# Swap by swap: a minibinder for an ArsR-type protein

The target is the HTH arsR-type domain-containing protein from Aquaspirillum sp. LM1.

Target sequence: MNHNIVMKMFAALGQDSRLSIYQLVVEAGAAGLSAGKIGEHLTIAQTTLSFHLKELVHSGLLQSRQHGKFVIYTANPAALQTAIAFLSGLGTAPPEK

Starting minibinder: MSAFELYYRIYSAQGNAADIFDALQREPDPDLEAAKRSLEAIRAELEELRAYVRSSDDPNAEEYLELLDDAFETLEYAEDLAEELEN

Predicted structure:
Amino acid sequence: MNHNIVMKMFAALGQDSRLSIYQLVVEAGAAGLSAGKIGEHLTIAQTTLSFHLKELVHSGLLQSRQHGKFVIYTANPAALQTAIAFLSGLGTAPPEK
Amino acid sequence: MSAFELYYRIYSAQGNAADIFDALQREPDPDLEAAKRSLEAIRAELEELRAYVRSSDDPNAEEYLELLDDAFETLEYAEDLAEELEN
Repeated sequence: MNHNIVMKMFAALGQDSRLSIYQLVVEAGAAGLSAGKIGEHLTIAQTTLSFHLKELVHSGLLQSRQHGKFVIYTANPAALQTAIAFLSGLGTAPPEK
Repeated sequence: MSAFELYYRIYSAQGNAADIFDALQREPDPDLEAAKRSLEAIRAELEELRAYVRSSDDPNAEEYLELLDDAFETLEYAEDLAEELEN
């Protein structure tokens, strides 16, 4: 398991605004969201949002693609699965009964 | 310094600077003195981290420096706005 990738993802999510952005984009599924839509939903100024989106993409948690004039952000499914697998391997989940 | 600690400190400094920038834009009468003190602390943190990375033989140094550049950019936006609001 590449710990640097996981550590980078957790460090990026340890900030309130970035966690909220990530949750919203995950909920959008494969369709994703533009920066405009993200800012509209979360009431975040576009300049501030661009700082957070840049870091979320760098961390591997989000991907971006060009769709016409717009950049569309989607959650990277491999990153999410890697983070889930890492946490599950630690045995940090509560016991199931 | 561990890789996690380095990532965490860089990302936290950047996030804190972004939060200050957002607050300065949103609040009608922000506490400029408190904001400037916080931004000075963030700058000191980033300068310390950059010096550490530059003096290390870490194979990921280039990536850390890119993250630090992004964090400094965020910090500079907040500093510029705080200065603008003061004048």

All structures and binding effects described here are computed, not measured.

## Trial 1

What happens when the binder swaps F to Y at position 4, Y to K at 11 and Y to E at 77?

Prediction: A loss against the starting design, which remains the reference, meaning the best design so far. Two aromatic side chains, on helices 1 and 3, become charged. Neither design can be placed confidently on the target, so contacts offer no explanation.

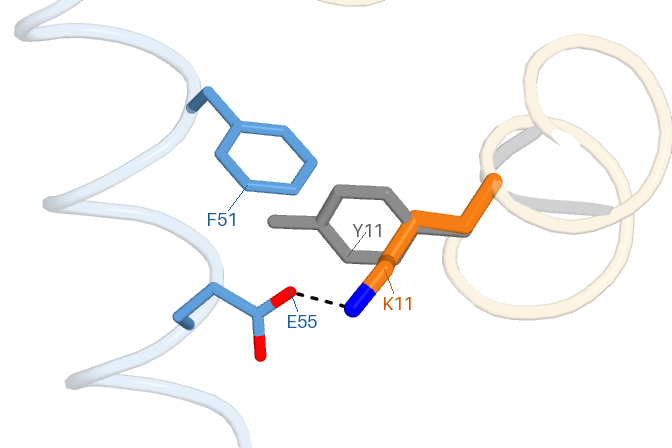
Y to K at position 11 near target F51 and E55, with the old binder overlaid on the new pose (old side chain gray, new orange, target residues blue). Throughout, dashed lines are the polar contacts of just the one model drawn; some don't hold up in repeat predictions, and the text doesn't count them.

## Trial 2

What about Y to Q at position 7, Y to W at 11 and G to L at 15?

Prediction: This variant is expected to bind worse. The swaps reshape one face of helix 1, but the binding pose remains uncertain and none can be blamed individually.

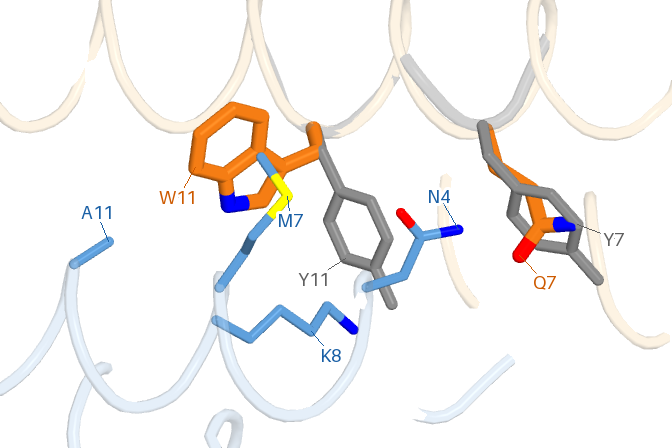
Y to W at 11 and Y to Q at 7 near target N4, M7, K8 and A11, with the old binder overlaid on the new pose.

## Trial 3

How does the binder fare with Y to D at position 7, F to L at 21, Q to F at 25 and E to R at 73?

Prediction: The set destabilizes the modelled complex. It redistributes aromatic rings on helix 1 and reverses a charge on helix 3, with no reliable pose to interpret.

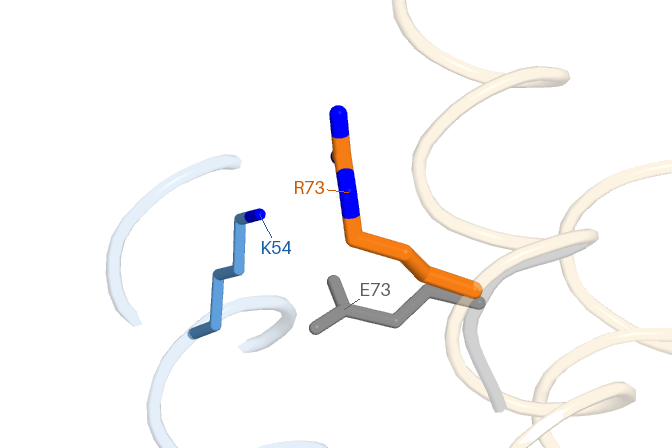
E to R at position 73, beside target K54.

## Trial 4

What follows from D to A at position 22, E to Q at 73 and T to S at 74?

Prediction: A computed loss. Helices 1 and 3 each shed a negative charge, but docking is too uncertain to reveal a cause.

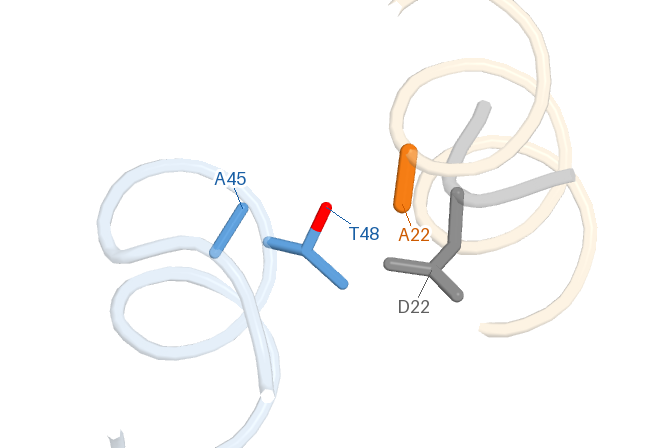
D to A at position 22, with target A45 and T48.

## Trial 5

Does A to V at position 3 make a difference?

Prediction: Essentially no change. The added hydrophobic bulk near the start of helix 1 leaves the pose unresolved, and the swap is not kept.

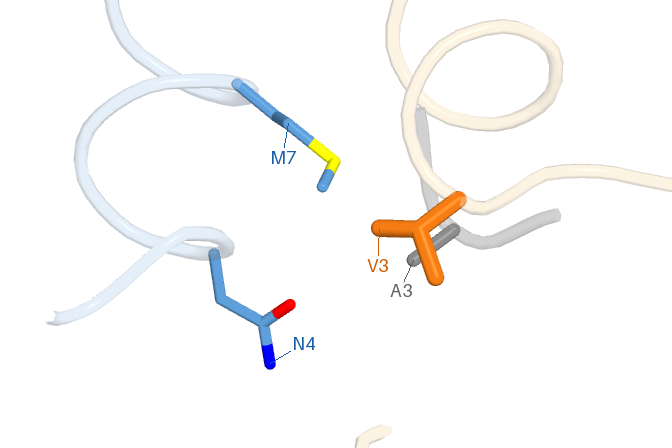
A to V at position 3, near target N4 and M7.

## Trial 6

What does E to D at position 63 do?

Prediction: A gain in modelled binding, making this the new reference. A confident pose emerges, in which D63 on helix 3 forms a salt bridge with target K8 and a hydrogen bond to target H58. Aspartate carries glutamate's charge on a side chain one carbon shorter, and its lower flexibility may help these contacts settle.

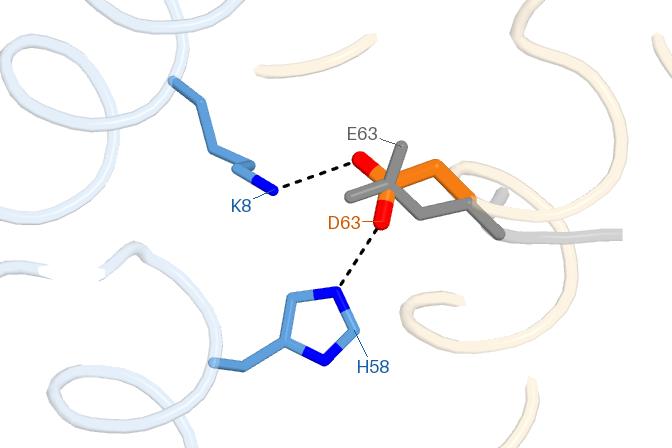
E to D at position 63, with target K8 and H58.

## Trial 7

How does the complex respond to G to L at position 15?

Prediction: A large loss. G15 on helix 1 only grazes target R18, and with leucine the binder no longer docks reliably. Glycine has no side chain, so it probably allows a close approach that leucine obstructs.

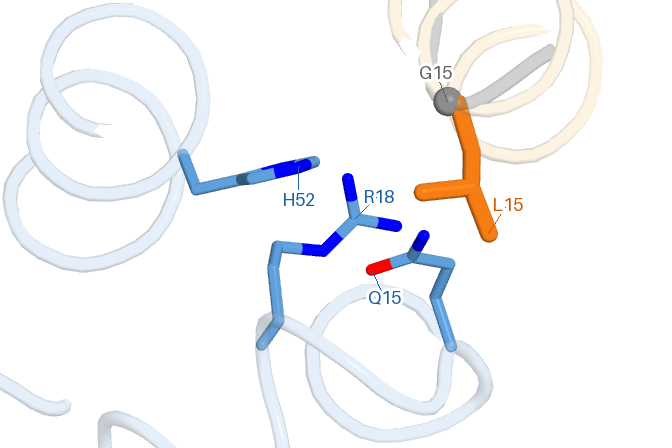
G to L at position 15 near target Q15, R18 and H52, with the variant overlaid on the earlier pose.

## Trial 8

What if the swap is Y to W at position 7?

Prediction: The variant is expected to bind worse. Y7 on helix 1 rests against target K8, whose long carbon chain suits an aromatic neighbour. With tryptophan the pose becomes uncertain, suggesting that the larger ring system fits poorly.

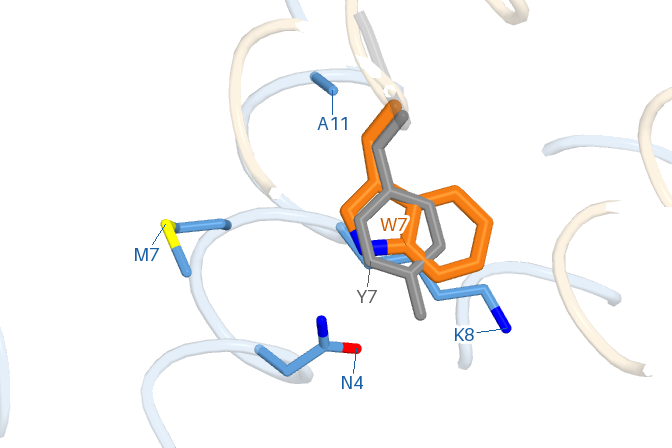
Y to W at position 7, with target N4, M7, K8 and A11.

## Trial 9

What is the effect of Y to M at position 11?

Prediction: It strongly destabilizes the modelled complex. Y11, midway along helix 1, lies against target K8, A11, A12 and E55, while the methionine variant has no dependable pose. A broad, rigid ring may cover the small alanines in a way a flexible chain cannot.

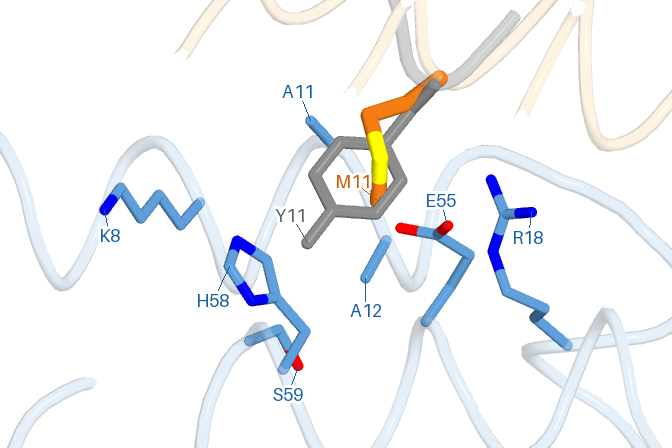
Y to M at position 11, with target residues including K8, A11, A12 and E55.

## Trial 10

How does E to P at position 66 play out?

Prediction: A loss. E66 on helix 3 leans on target H58, and confidence in the pose disappears with the swap. Proline lacks the backbone amide hydrogen a helix uses, so it may also distort the segment carrying binder D63.

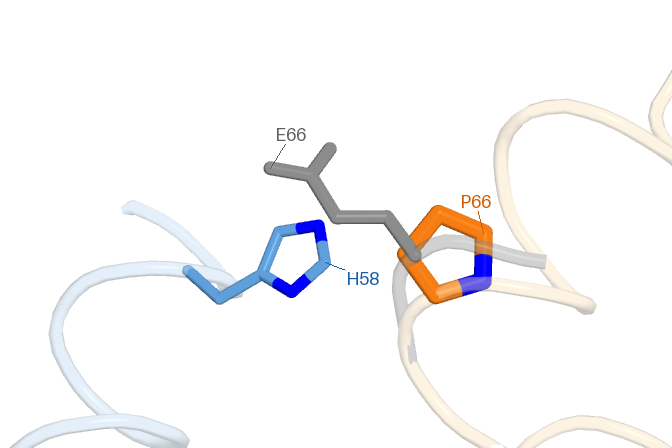
E to P at position 66, beside target H58.

## Trial 11

What comes of A to L at position 35, T to V at 74, E to G at 76 and A to V at 82?

Prediction: Little change, so the reference stays. Only position 74, on helix 3, touches the target steadily, meeting F51 as either threonine or valine. Elsewhere, binder F4 gains packing on target F10, and binder Y8 on target A11 and G14. Binder F21 loses target T47, and binder E73 loses its salt bridge to target K54. These shifts may cancel out.

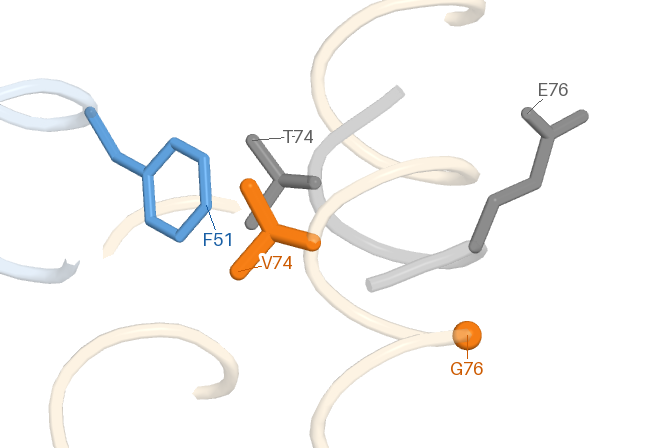
T to V at 74 and E to G at 76, with target F51.

## Trial 12

What happens with Y to L at position 11, D to E at 63 and L to M at 67?

Prediction: The trio destabilizes the computed complex. It replaces the Y11 ring, the D63 link to target K8 and H58, and the L67 packing against that same histidine. No trustworthy pose remains, and any of the swaps could contribute.

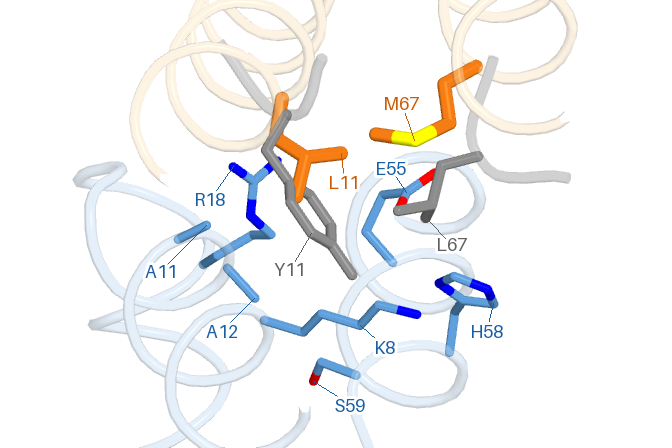
Y to L at 11 and L to M at 67, with target residues including K8, A11, E55 and H58.

## Trial 13

What about A to V at position 3, A to G at 71 and T to V at 74?

Prediction: A large gain, and all three swaps enter the reference. Positions 3 and 74 still meet target M7 and F51 respectively, now with more hydrophobic side chains that plausibly suit those nonpolar partners. Position 71 on helix 3 makes no lasting contact either way.

Helix 1 also rearranges its contacts. Binder F4 gains packing on target F10, binder Q14 reaches target F51, and binder A18 forms a backbone hydrogen bond with target T48. Binder Y11 releases target E55, and binder F21 releases target T47 and F51. Both valines appeared in earlier neutral trials and G71 is never tested alone, so credit belongs to the combination.

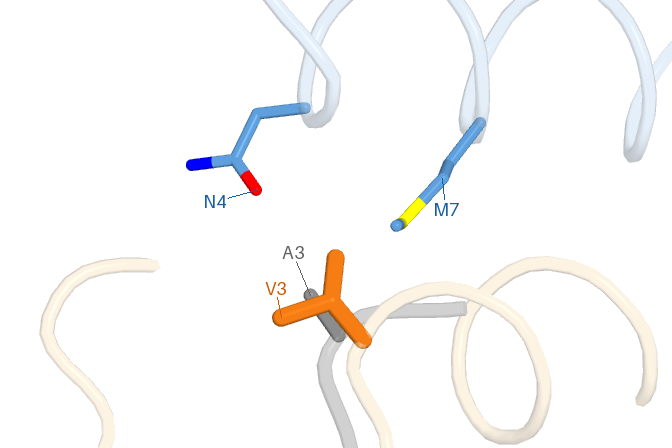
A to V at position 3, beside target N4 and M7.

## Trial 14

How do A to R at position 34, A to L at 35, K to R at 36 and L to F at 65 affect the complex?

Prediction: Together they stabilize the modelled complex and are carried forward. The first three sit on helix 2 and the last on helix 3, none in steady contact with the target before or after. They might support the binder's own fold, but the contacts do not explain the gain.

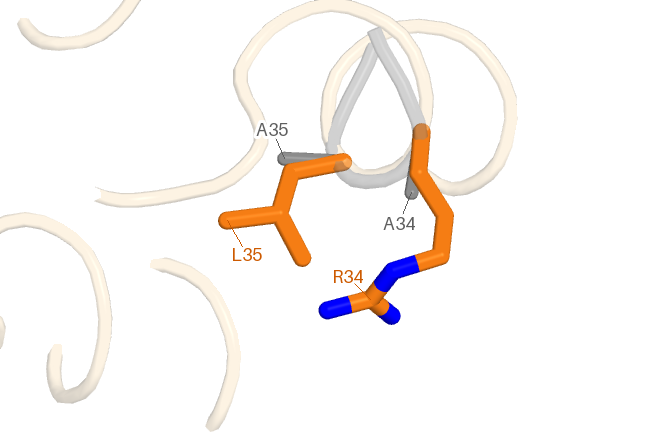
A to R at 34 and A to L at 35, with no target residue close enough to draw.

## Trial 15

What results from A to M at position 18, D to E at 63 and E to L at 73?

Prediction: The variant is expected to bind much worse. On helix 1, M18 packs against target T47, T48 and F51 but lacks the backbone hydrogen bond that A18 makes to T48. Binder E63 retains the aspartate's contacts, so glutamate can reach them too, and position 73 has no steady partner.

Binder D22 gains a hydrogen bond to target T48 but loses packing on target I44. Hydrogen bonds from binder Q14 to target E55 and binder Q25 to target T47 also vanish. Methionine's bulk may disturb this network, though its effect is not isolated.

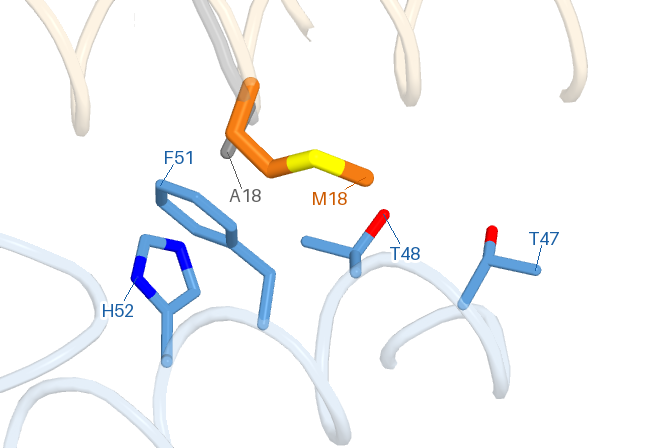
A to M at position 18, with target T47, T48, F51 and H52.

## Trial 16

What if the binder takes Y to Q at position 11, G to H at 15, D to Q at 19 and E to N at 66?

Prediction: A large loss, with no reliable pose. In the reference, binder Y11 covers target K8, A11 and A12, binder D19 hydrogen-bonds to target Q15, S17 and H52, and binder E66 touches target H58. Losing the ring and charges could matter, as could crowding where binder G15 skims target Q15, R18 and H52.

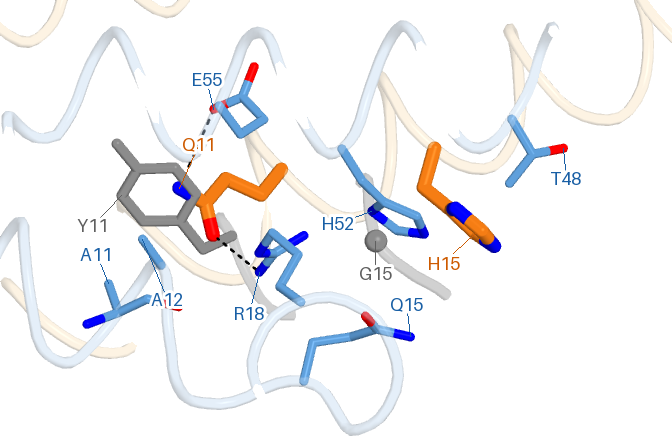
Y to Q at 11 and G to H at 15, with target residues including A11, Q15, R18 and H52.

## Trial 17

Does Y to F at position 8 change anything?

Prediction: Modelled binding is about the same, and the reference keeps Y8. Either ring on helix 1 lies against target A11 and G14, which suggests the hydroxyl contributes little.

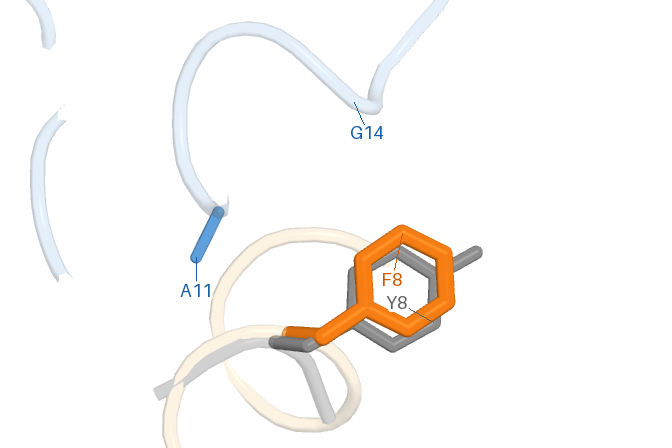
Y to F at position 8, with target A11 and G14.

## Trial 18

How does the design fare with V to W at position 3, N to K at 16, A to S at 18 and D to W at 22?

Prediction: These helix 1 swaps greatly destabilize the computed complex, leaving its pose uncertain. Beforehand, binder V3 meets target M7, binder N16 brushes target Q15, and binder A18 sits against target F51. Binder D22 packs against target I44 and T48 and hydrogen-bonds to the target's A45 backbone. Tryptophan may be too bulky at either site, but the effects cannot be separated.

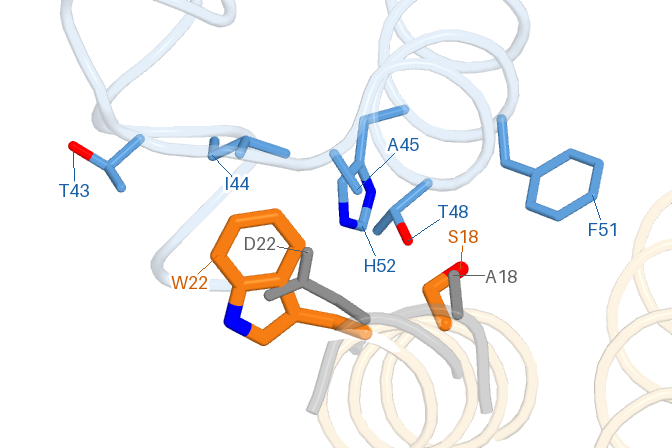
D to W at 22 and A to S at 18, with target residues including I44, A45, T48 and F51.

## Trial 19

What does E to A at position 40 do?

Prediction: No appreciable change, and the swap is not kept. Neither side chain at this helix 2 position contacts the target steadily, consistent with the charge mattering little.

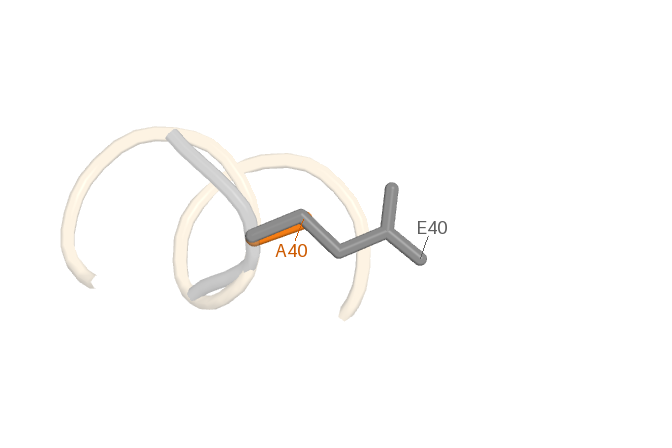
E to A at position 40, with no target residue near enough to show.

## What this target wants from a binder

The best design comes from trial 14 and is predicted to bind far better than the start, with a confident interface. It carries V3, R34, L35, R36, D63, F65, G71 and V74.

Final sequence: MSVFELYYRIYSAQGNAADIFDALQREPDPDLERLRRSLEAIRAELEELRAYVRSSDDPNAEDYFELLDDGFEVLEYAEDLAEELEN

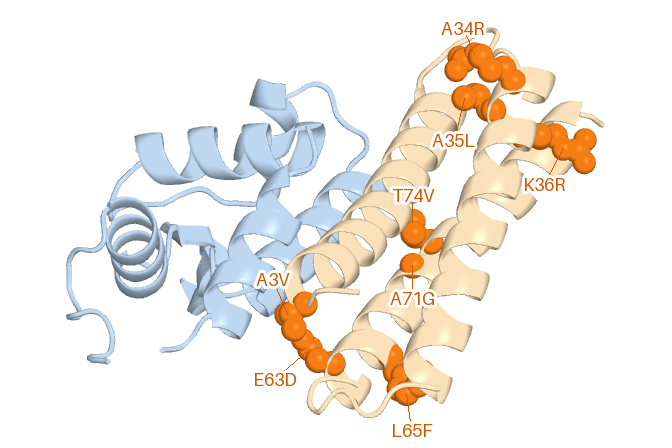
The final complex, with the target pale blue, the binder pale orange and side chains that differ from the start as orange spheres.

The predictions favor a hydrophobic, aromatic start to helix 1. Binder V3 and F4 cover target M7, with F4 also reaching F10 and A11. The rings of binder Y7, Y8 and Y11 spread over target K8, A11, A12 and G14. Position 8 accepts phenylalanine, while tyrosine is preferred over tryptophan at 7 and over methionine at 11.

Further along, the favored designs keep G15 and A18 small and surround them with hydrogen-bonding side chains. Binder Q14 pairs with target R18 and E55, binder D19 with target Q15, S17 and H52, and binder D22 and Q25 with target A45, T47 and T48.

On helix 3, the models favor a short acid at 63 for target K8 and H58, with binder E66 and L67 against that histidine. Binder D70 forms a salt bridge with target K54, and binder V74 offers a nonpolar surface to target F51.

The predictions argue against bulk at 15 and proline at 66. Large side chains at 18 and 22 also look risky, although that evidence comes only from combined swaps.